The starting design is an antibody Fv, a paired heavy and light chain, set against a 4Fe-4S Wbl-type domain-containing protein from Actinomycetes. All structures and binding effects described here come from computation, and none was measured in an experiment.

Target sequence: MRAPAKNPCGTCPYRTDVPAGVWHPEEYAKLPPFDRDTASQPPGLFLCHQQDQRVCAGWAGCHDMEESLGVRVAALTGVAEDVIEAVLDYVSPVPLFASGEEAARHGMSGVEEPPDPARKAIDNLTRKRQARLQREQDSDSTH

Starting design: VH: QVQLQQSRAELARPGASVKMSCKASGYTSTNNLIQWVKQRPGQALEWIGYIDLDDGETKNNQKFKDKATLTADKSSSTAYMQLSSLTSDDSAVYYCARFYRGRAYWGQGTTLTVSS VL: DIVLTQSPAILSVTPGDSVSLSCRASQSVDLYFHWYQQRSHESPRLLITYVWYAPSGIPSRFSGNGSGTDFTLNINSVETEDFGMYFCQQSLNGISTFGGGTKLEIK

The predicted pose of the binder on its target:
């Protein structure tokens, strides 16, 4: 488990400057539940879609992490203390939406016909995924 | 543009098996789940299960686990559903469906009539 | 199994009326909740997905709201083409169930 990056990822739905429609609708639907009172939240940390096992910086910056059920569960289940402290102390250097609901509504507005900036972001993610899969396939000696 | 084309209507006898198809076109390589749904005349929709066209992975409604077998042919982008040990309760319209980026695409339905 | 209970079973209205259809889930489905319209002898048509999102081409008189276990489909000023069946669906964890339906019919 890795601490949030200094900046939210380039496709982070919580950023006000990320184009609508980069993500699929079912991924945007995961954001509003984290706006609930602590006991009603999902019990996990929200992870970055681009970086393995890294806490989403936009998620950490958008919410009061002292009221996060996911952070409380992570502290009790052996996530490193320095990661927990980094999440609790995180402040976003870029503007974020005020809630996961706002972020989800913005993202959903572009899902059917993504605008050109979102199409570019989707294409870049597709190229990165294909390159990763090729490296993994090339390193696999048991084909 | 996504389209789902289903095979033609089937007439079968009790105890037989039938296999129907759903050919997908215009889809992307992501989120390739094909859903199957049963509807008896005048009744509600019933979810049967789905199949992933990319790797053949399925998830099934427990009610249909011994009735319906879902398979796929990735090269032709076609999903199949086989219904076995047919009874009159299996007489229904069967739909395939795919959900993609806030839209739903439904096949036209395949009508199965089980009659002695 | 998550059970969806739709009410009313039959709703008789005059064109121009505004109506609300209810669907209650036996346990929370978060935002994985959808509404369909089905006219006689047609495939289902998605009206609302993820509680409130209307796909393009859906008339603005249709709207959805709710959360968790209680969901509503609103039809503002019913038109003659709106008569037919309405079904709710949940899709939490990739397992789907449908409600029993509400028939919207002319009074």

Numbering runs sequentially along each chain rather than following an antibody scheme. Binder residues are marked heavy or light, and unmarked residues belong to the target.

In CDR-H3, heavy R101 hydrogen-bonds to the backbone of G21 and V111 and rests against V111, while heavy R103 forms salt bridges with E112 and E113. In CDR-L1, light D30 pairs with R36, light L31 touches A29 and P32, and light Y32 lies against E26 and A29. In CDR-L2, light Y50 covers P25, E26, A29 and M108, light W52 meets R105 and M108, and light Y53 spans M108, V111 and E112. Light Y53 and light S56 both hydrogen-bond to E112. This design is the current lead as the rounds begin.

What does heavy R101V do to the interface? It brings a large predicted loss. Arginine reaches from CDR-H3 to the backbone of the target loops at G21 and V111. Valine is short and has no side-chain hydrogen-bond donor, so it probably cannot replace that link. The variant has no reliable modelled pose, and the starting design stays.

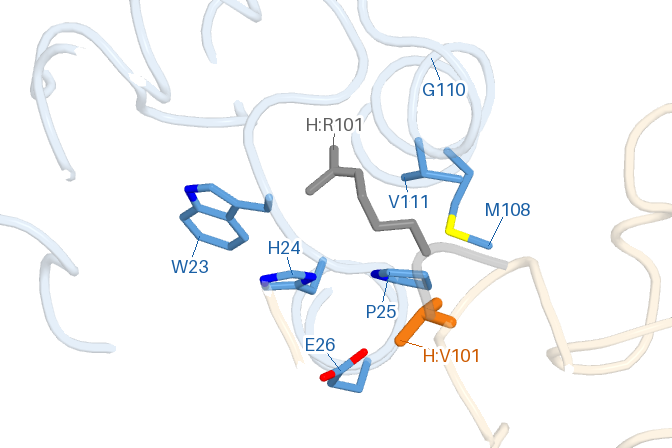
Heavy R101V is overlaid on the earlier pose near H24, P25 and V111, with the old side chain gray, the new one orange and target residues blue. Only one of the repeated predictions is pictured each time, with dashes for its possible hydrogen bonds; the discussion ignores those that don't recur across predictions.

How does heavy R103Q + light A54K fare? Predicted affinity is much lower. Glutamine removes the CDR-H3 charge that paired with E112 and E113, while lysine adds a charge in CDR-L2, where alanine only grazed E112. The broken salt bridges are a plausible cause, but the variant's placement is uncertain and the substitutions cannot be judged separately. Neither is kept.

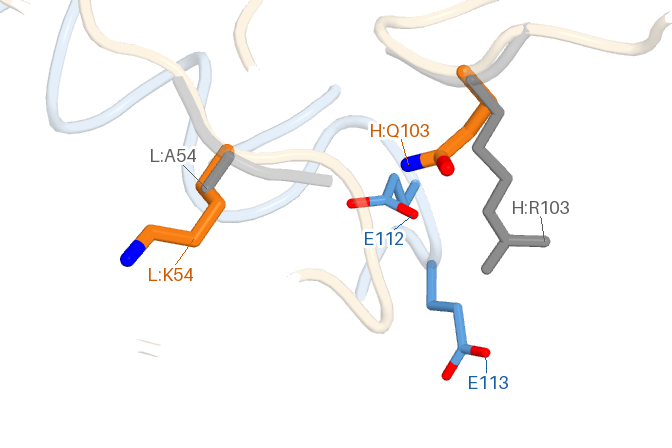
Heavy R103Q + light A54K is overlaid on the earlier pose beside E112 and E113.

What follows from heavy L33D + light W52F? The modelled interaction gets weaker. Heavy position 33, in CDR-H1, has no persistent contact with the target as either residue. Light F52 still meets R105 and M108, but light L31 loses its contact with A29. The smaller ring may cover less surface, or the new aspartate may disturb its own loop; this round cannot tell which. The current lead is unchanged.

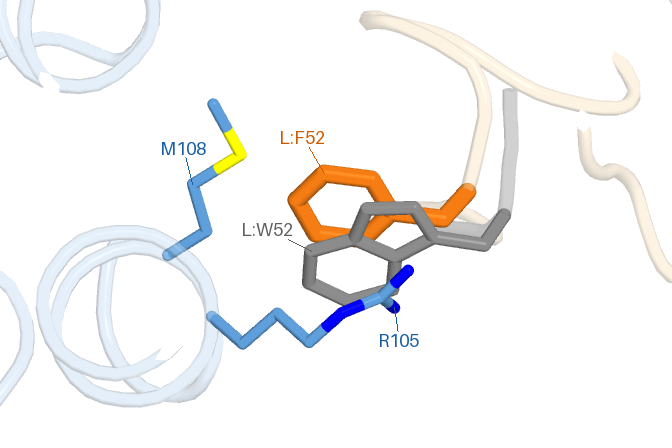
Light W52F is shown with R105 and M108.

What about heavy N31Y + heavy D55L? This pair is predicted to bind better. In CDR-H1, the asparagine only brushed E26, whereas the tyrosine lies against R129. In CDR-H2, the aspartate had no lasting contact, whereas the leucine meets L133. An aromatic ring suits the long arginine side chain, and leucine against leucine buries nonpolar surface, so either or both could contribute. Both are carried forward in the current lead.

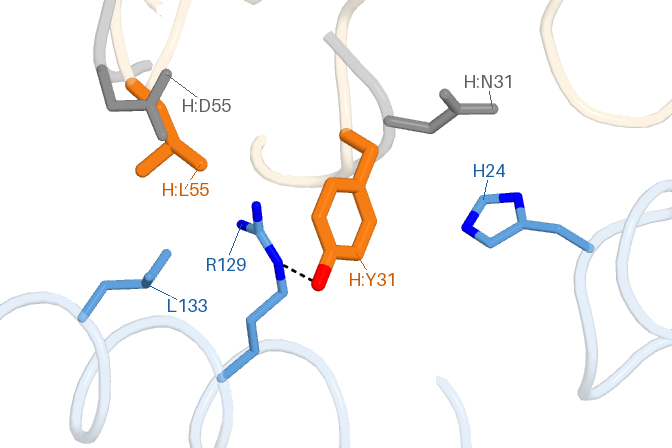
Heavy N31Y + heavy D55L is shown near H24, R129 and L133, with the old binder overlaid on the new pose.

What happens with light L31W? Predicted affinity is higher. Tryptophan keeps the leucine's contacts with A29 and P32 and extends to E101 and A104 on another helix. Elsewhere, heavy R101 settles against H24, light D30 against P33 and light Y50 against M108. The broad indole ring probably fills space between the helices that leucine left open. The substitution joins the current lead.

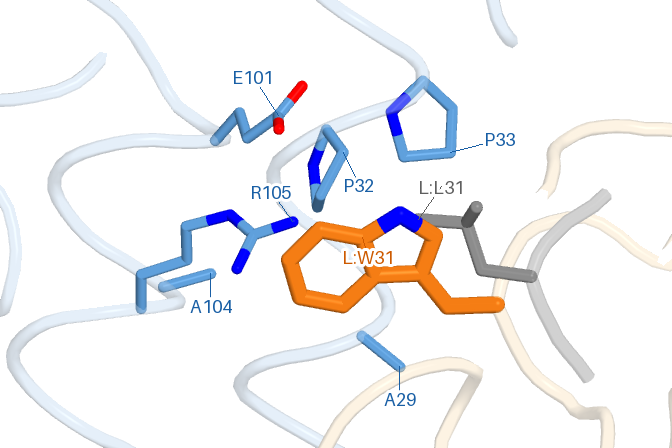
Light L31W is shown among A29, P32, E101 and A104.

How does heavy Y31R compare? Predicted affinity is about the same. The tyrosine in the current lead rests on H24 and R129, while arginine makes only glancing contact with E26 and R129. Heavy L55 loses L133 and heavy R101 loses its packing with H24, but heavy T30 gains hydrogen bonds to H24 and, through its backbone, to R129. The new polar contacts may offset the lost packing. Heavy Y31 stays.

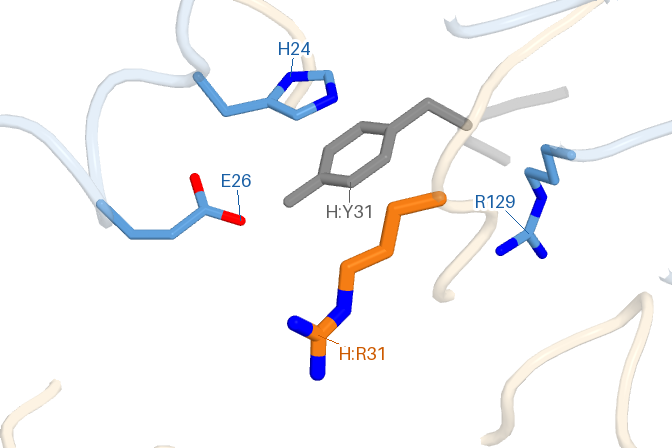
Heavy Y31R is shown with H24, E26 and R129.

What is the effect of light Y53G? The modelled interaction gets far weaker. Tyrosine lies across M108, V111 and E112 and hydrogen-bonds to E112, whereas glycine holds no stable contact. Heavy R101 also loses its packing with H24. The site appears to need a side chain that covers nonpolar surface and offers a polar tip, and glycine may loosen CDR-L2 as well. The tyrosine is retained.

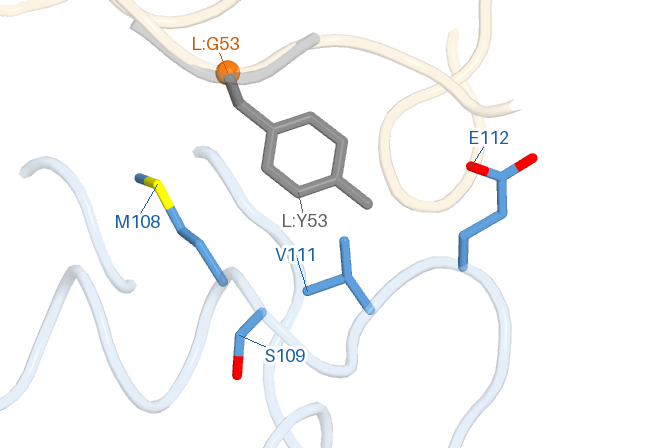
Light Y53G is shown beside M108, V111 and E112.

What does light Y32H change? The prediction is essentially level. Tyrosine sits against E26 and A29 and hydrogen-bonds to the E26 backbone, while the smaller histidine only skims both residues. The contacts alone do not explain why this costs so little, though the result suggests that the position contributes modestly. The current lead keeps light Y32.

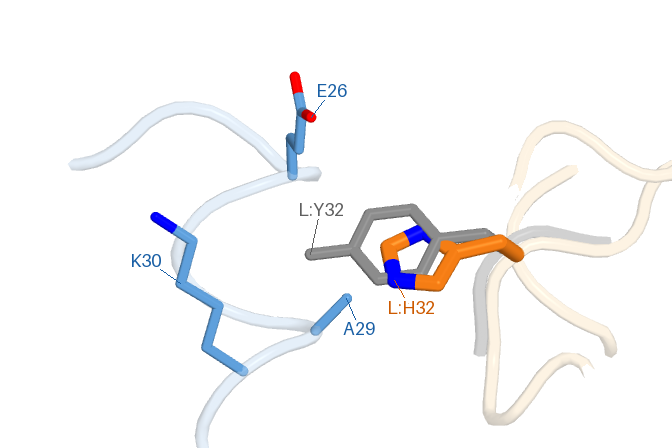
Light Y32H is shown near E26, A29 and K30.

What comes of light Y50W? There is no clear predicted gain or loss. Tryptophan covers P25, E26, A29 and M108, just as tyrosine does. Light W31 picks up M108, while heavy R101 gives up its packing with H24. Either aromatic ring seems adequate for this largely nonpolar patch, and the tyrosine remains.

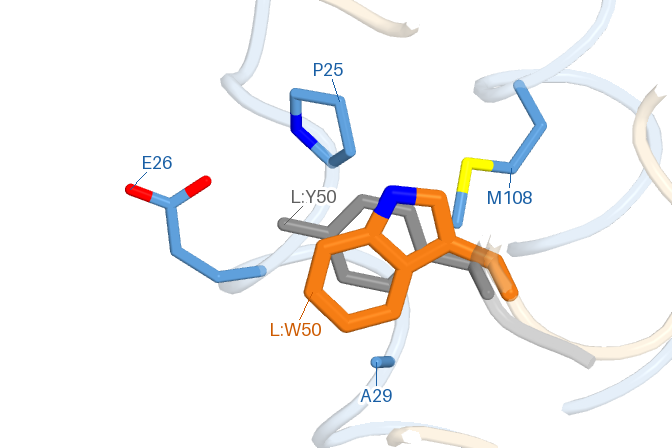
Light Y50W is shown against P25, E26, A29 and M108.

How does the design respond to heavy R101K + light Y53S? It is predicted to bind much worse. The arginine hydrogen-bonds to H24 and to the backbone of G21 and V111, and the tyrosine covers M108, V111 and E112. Lysine keeps the charge without the guanidinium group, and serine keeps a hydroxyl without the ring. No dependable pose emerges, and this round alone cannot divide the loss between them. Both are discarded.

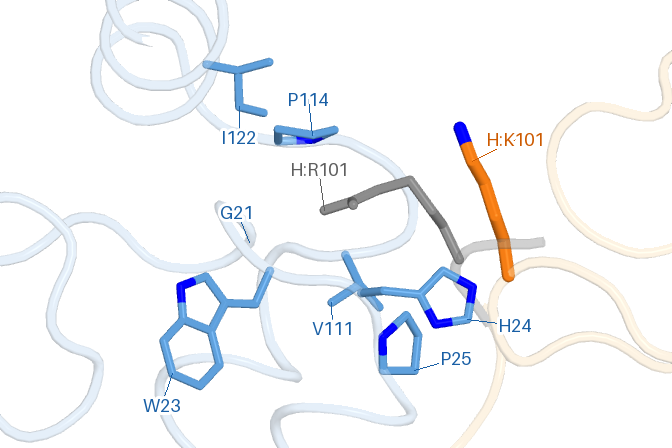
Heavy R101K is shown near G21, H24 and V111.

Where does heavy Y100H leave the design? The modelled interaction is about as strong as before. This CDR-H3 tyrosine leans on H24, which histidine only just reaches. That packing therefore seems to add little, or the smaller ring may supply enough of it. The current lead stands.

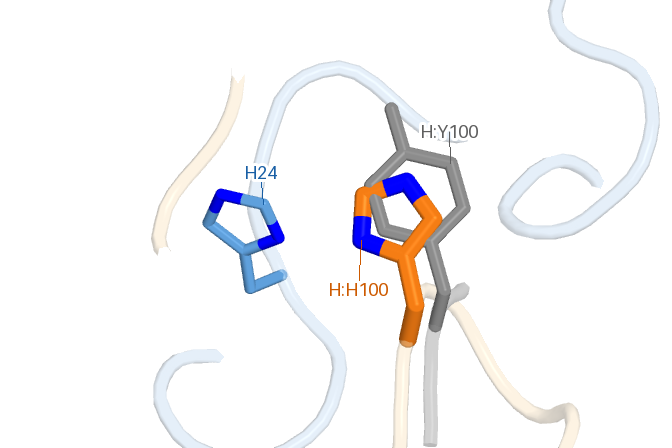
Heavy Y100H is shown next to H24.

What does light A54S do? It gives a predicted gain. Alanine and serine alike merely graze E112, and the new contact appears on the other chain, between heavy T30 and R129. The local contacts do not explain the result. A subtle effect on CDR-L2 or on the overall pose is possible, but unproven. Light S54 is carried forward.

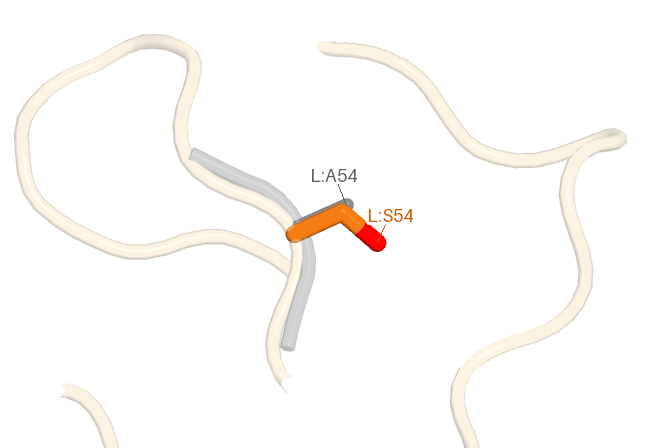
Light A54S is shown with no target residue close enough to be drawn.

What happens with light W52D? Predicted affinity is far lower, and the variant cannot be placed on the target with confidence. Tryptophan lies against R105 and M108. Aspartate might seem a natural partner for R105, but it removes the broad ring and puts a charge beside methionine. The site probably depends more on nonpolar coverage than on charge pairing, which also fits phenylalanine keeping those contacts earlier. The tryptophan stays.

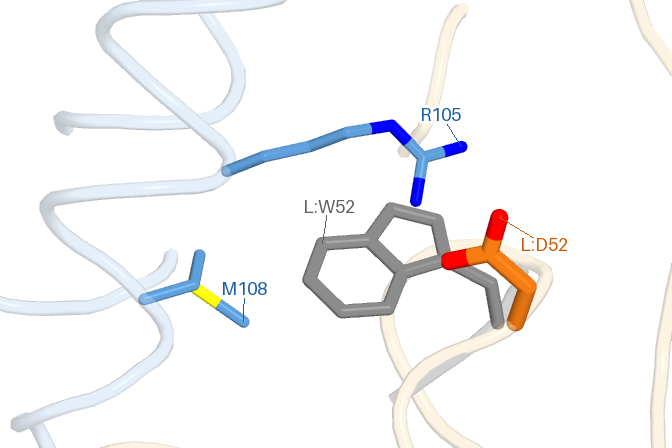
Light W52D is overlaid on the earlier pose beside R105 and M108.

How does heavy R101K fare by itself? The predicted loss is large. Arginine hydrogen-bonds to the backbone of G21 and V111 and presses against H24 and V111. Lysine lacks those bonds and only brushes H24, P25, V111 and E112, while heavy Y100 loses its hold on H24. Together with the valine result, this suggests that the site needs the flat, multi-donor guanidinium group, and that positive charge is not enough. The arginine is kept.

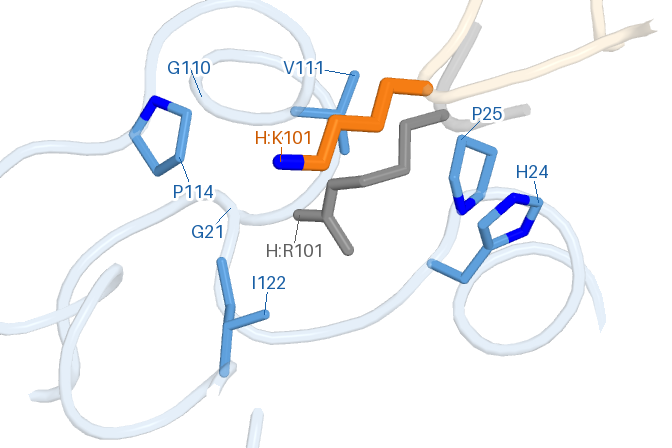
Heavy R101K is shown among G21, H24, P25 and V111.

The best design overall carries heavy N31Y + heavy D55L + light L31W + light A54S. Its predicted affinity is far higher than that of the starting design, and its interface is modelled with confidence. In this pose heavy Y31 rests on H24 and heavy T30 on R129, while the earlier contact between heavy L55 and L133 is not among the steady ones.

Final design: VH: QVQLQQSRAELARPGASVKMSCKASGYTSTYNLIQWVKQRPGQALEWIGYIDLDLGETKNNQKFKDKATLTADKSSSTAYMQLSSLTSDDSAVYYCARFYRGRAYWGQGTTLTVSS VL: DIVLTQSPAILSVTPGDSVSLSCRASQSVDWYFHWYQQRSHESPRLLITYVWYSPSGIPSRFSGNGSGTDFTLNINSVETEDFGMYFCQQSLNGISTFGGGTKLEIK

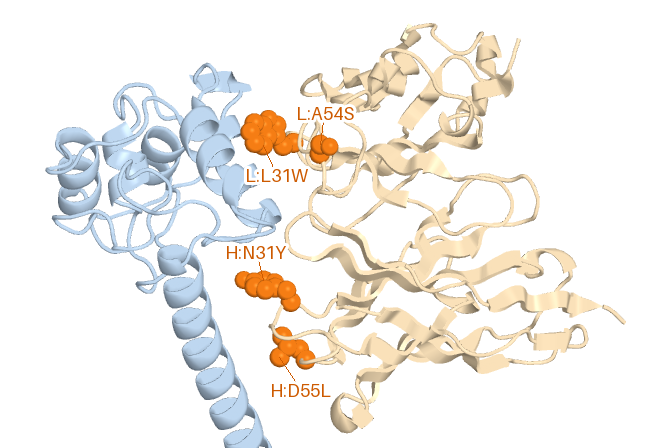
The whole final complex is shown with the target pale blue, the binder pale orange and the side chains that differ from the start as orange spheres.

For this target, the predictions favor arginine at heavy 101 to engage the backbone of G21 and V111, tyrosine at light 53 across M108, V111 and E112, and a large aromatic at light 52 against R105 and M108. They favor tryptophan over leucine at light 31, where it spans A29, P32, E101 and A104. Heavy R103 is worth keeping opposite E112, although it was changed only as part of a pair. Light D30 and light S56 keep their polar contacts with R36 and E112, but neither was tested.

Heavy Y31 with heavy L55 is favored as a pair, and serine is favored at light 54 for reasons that remain unclear. There is latitude for arginine at heavy 31, histidine at heavy 100 or light 32, and tryptophan at light 50. The changes to avoid are valine or even lysine at heavy 101, removal of the ring at light 53, and a small acidic residue at light 52.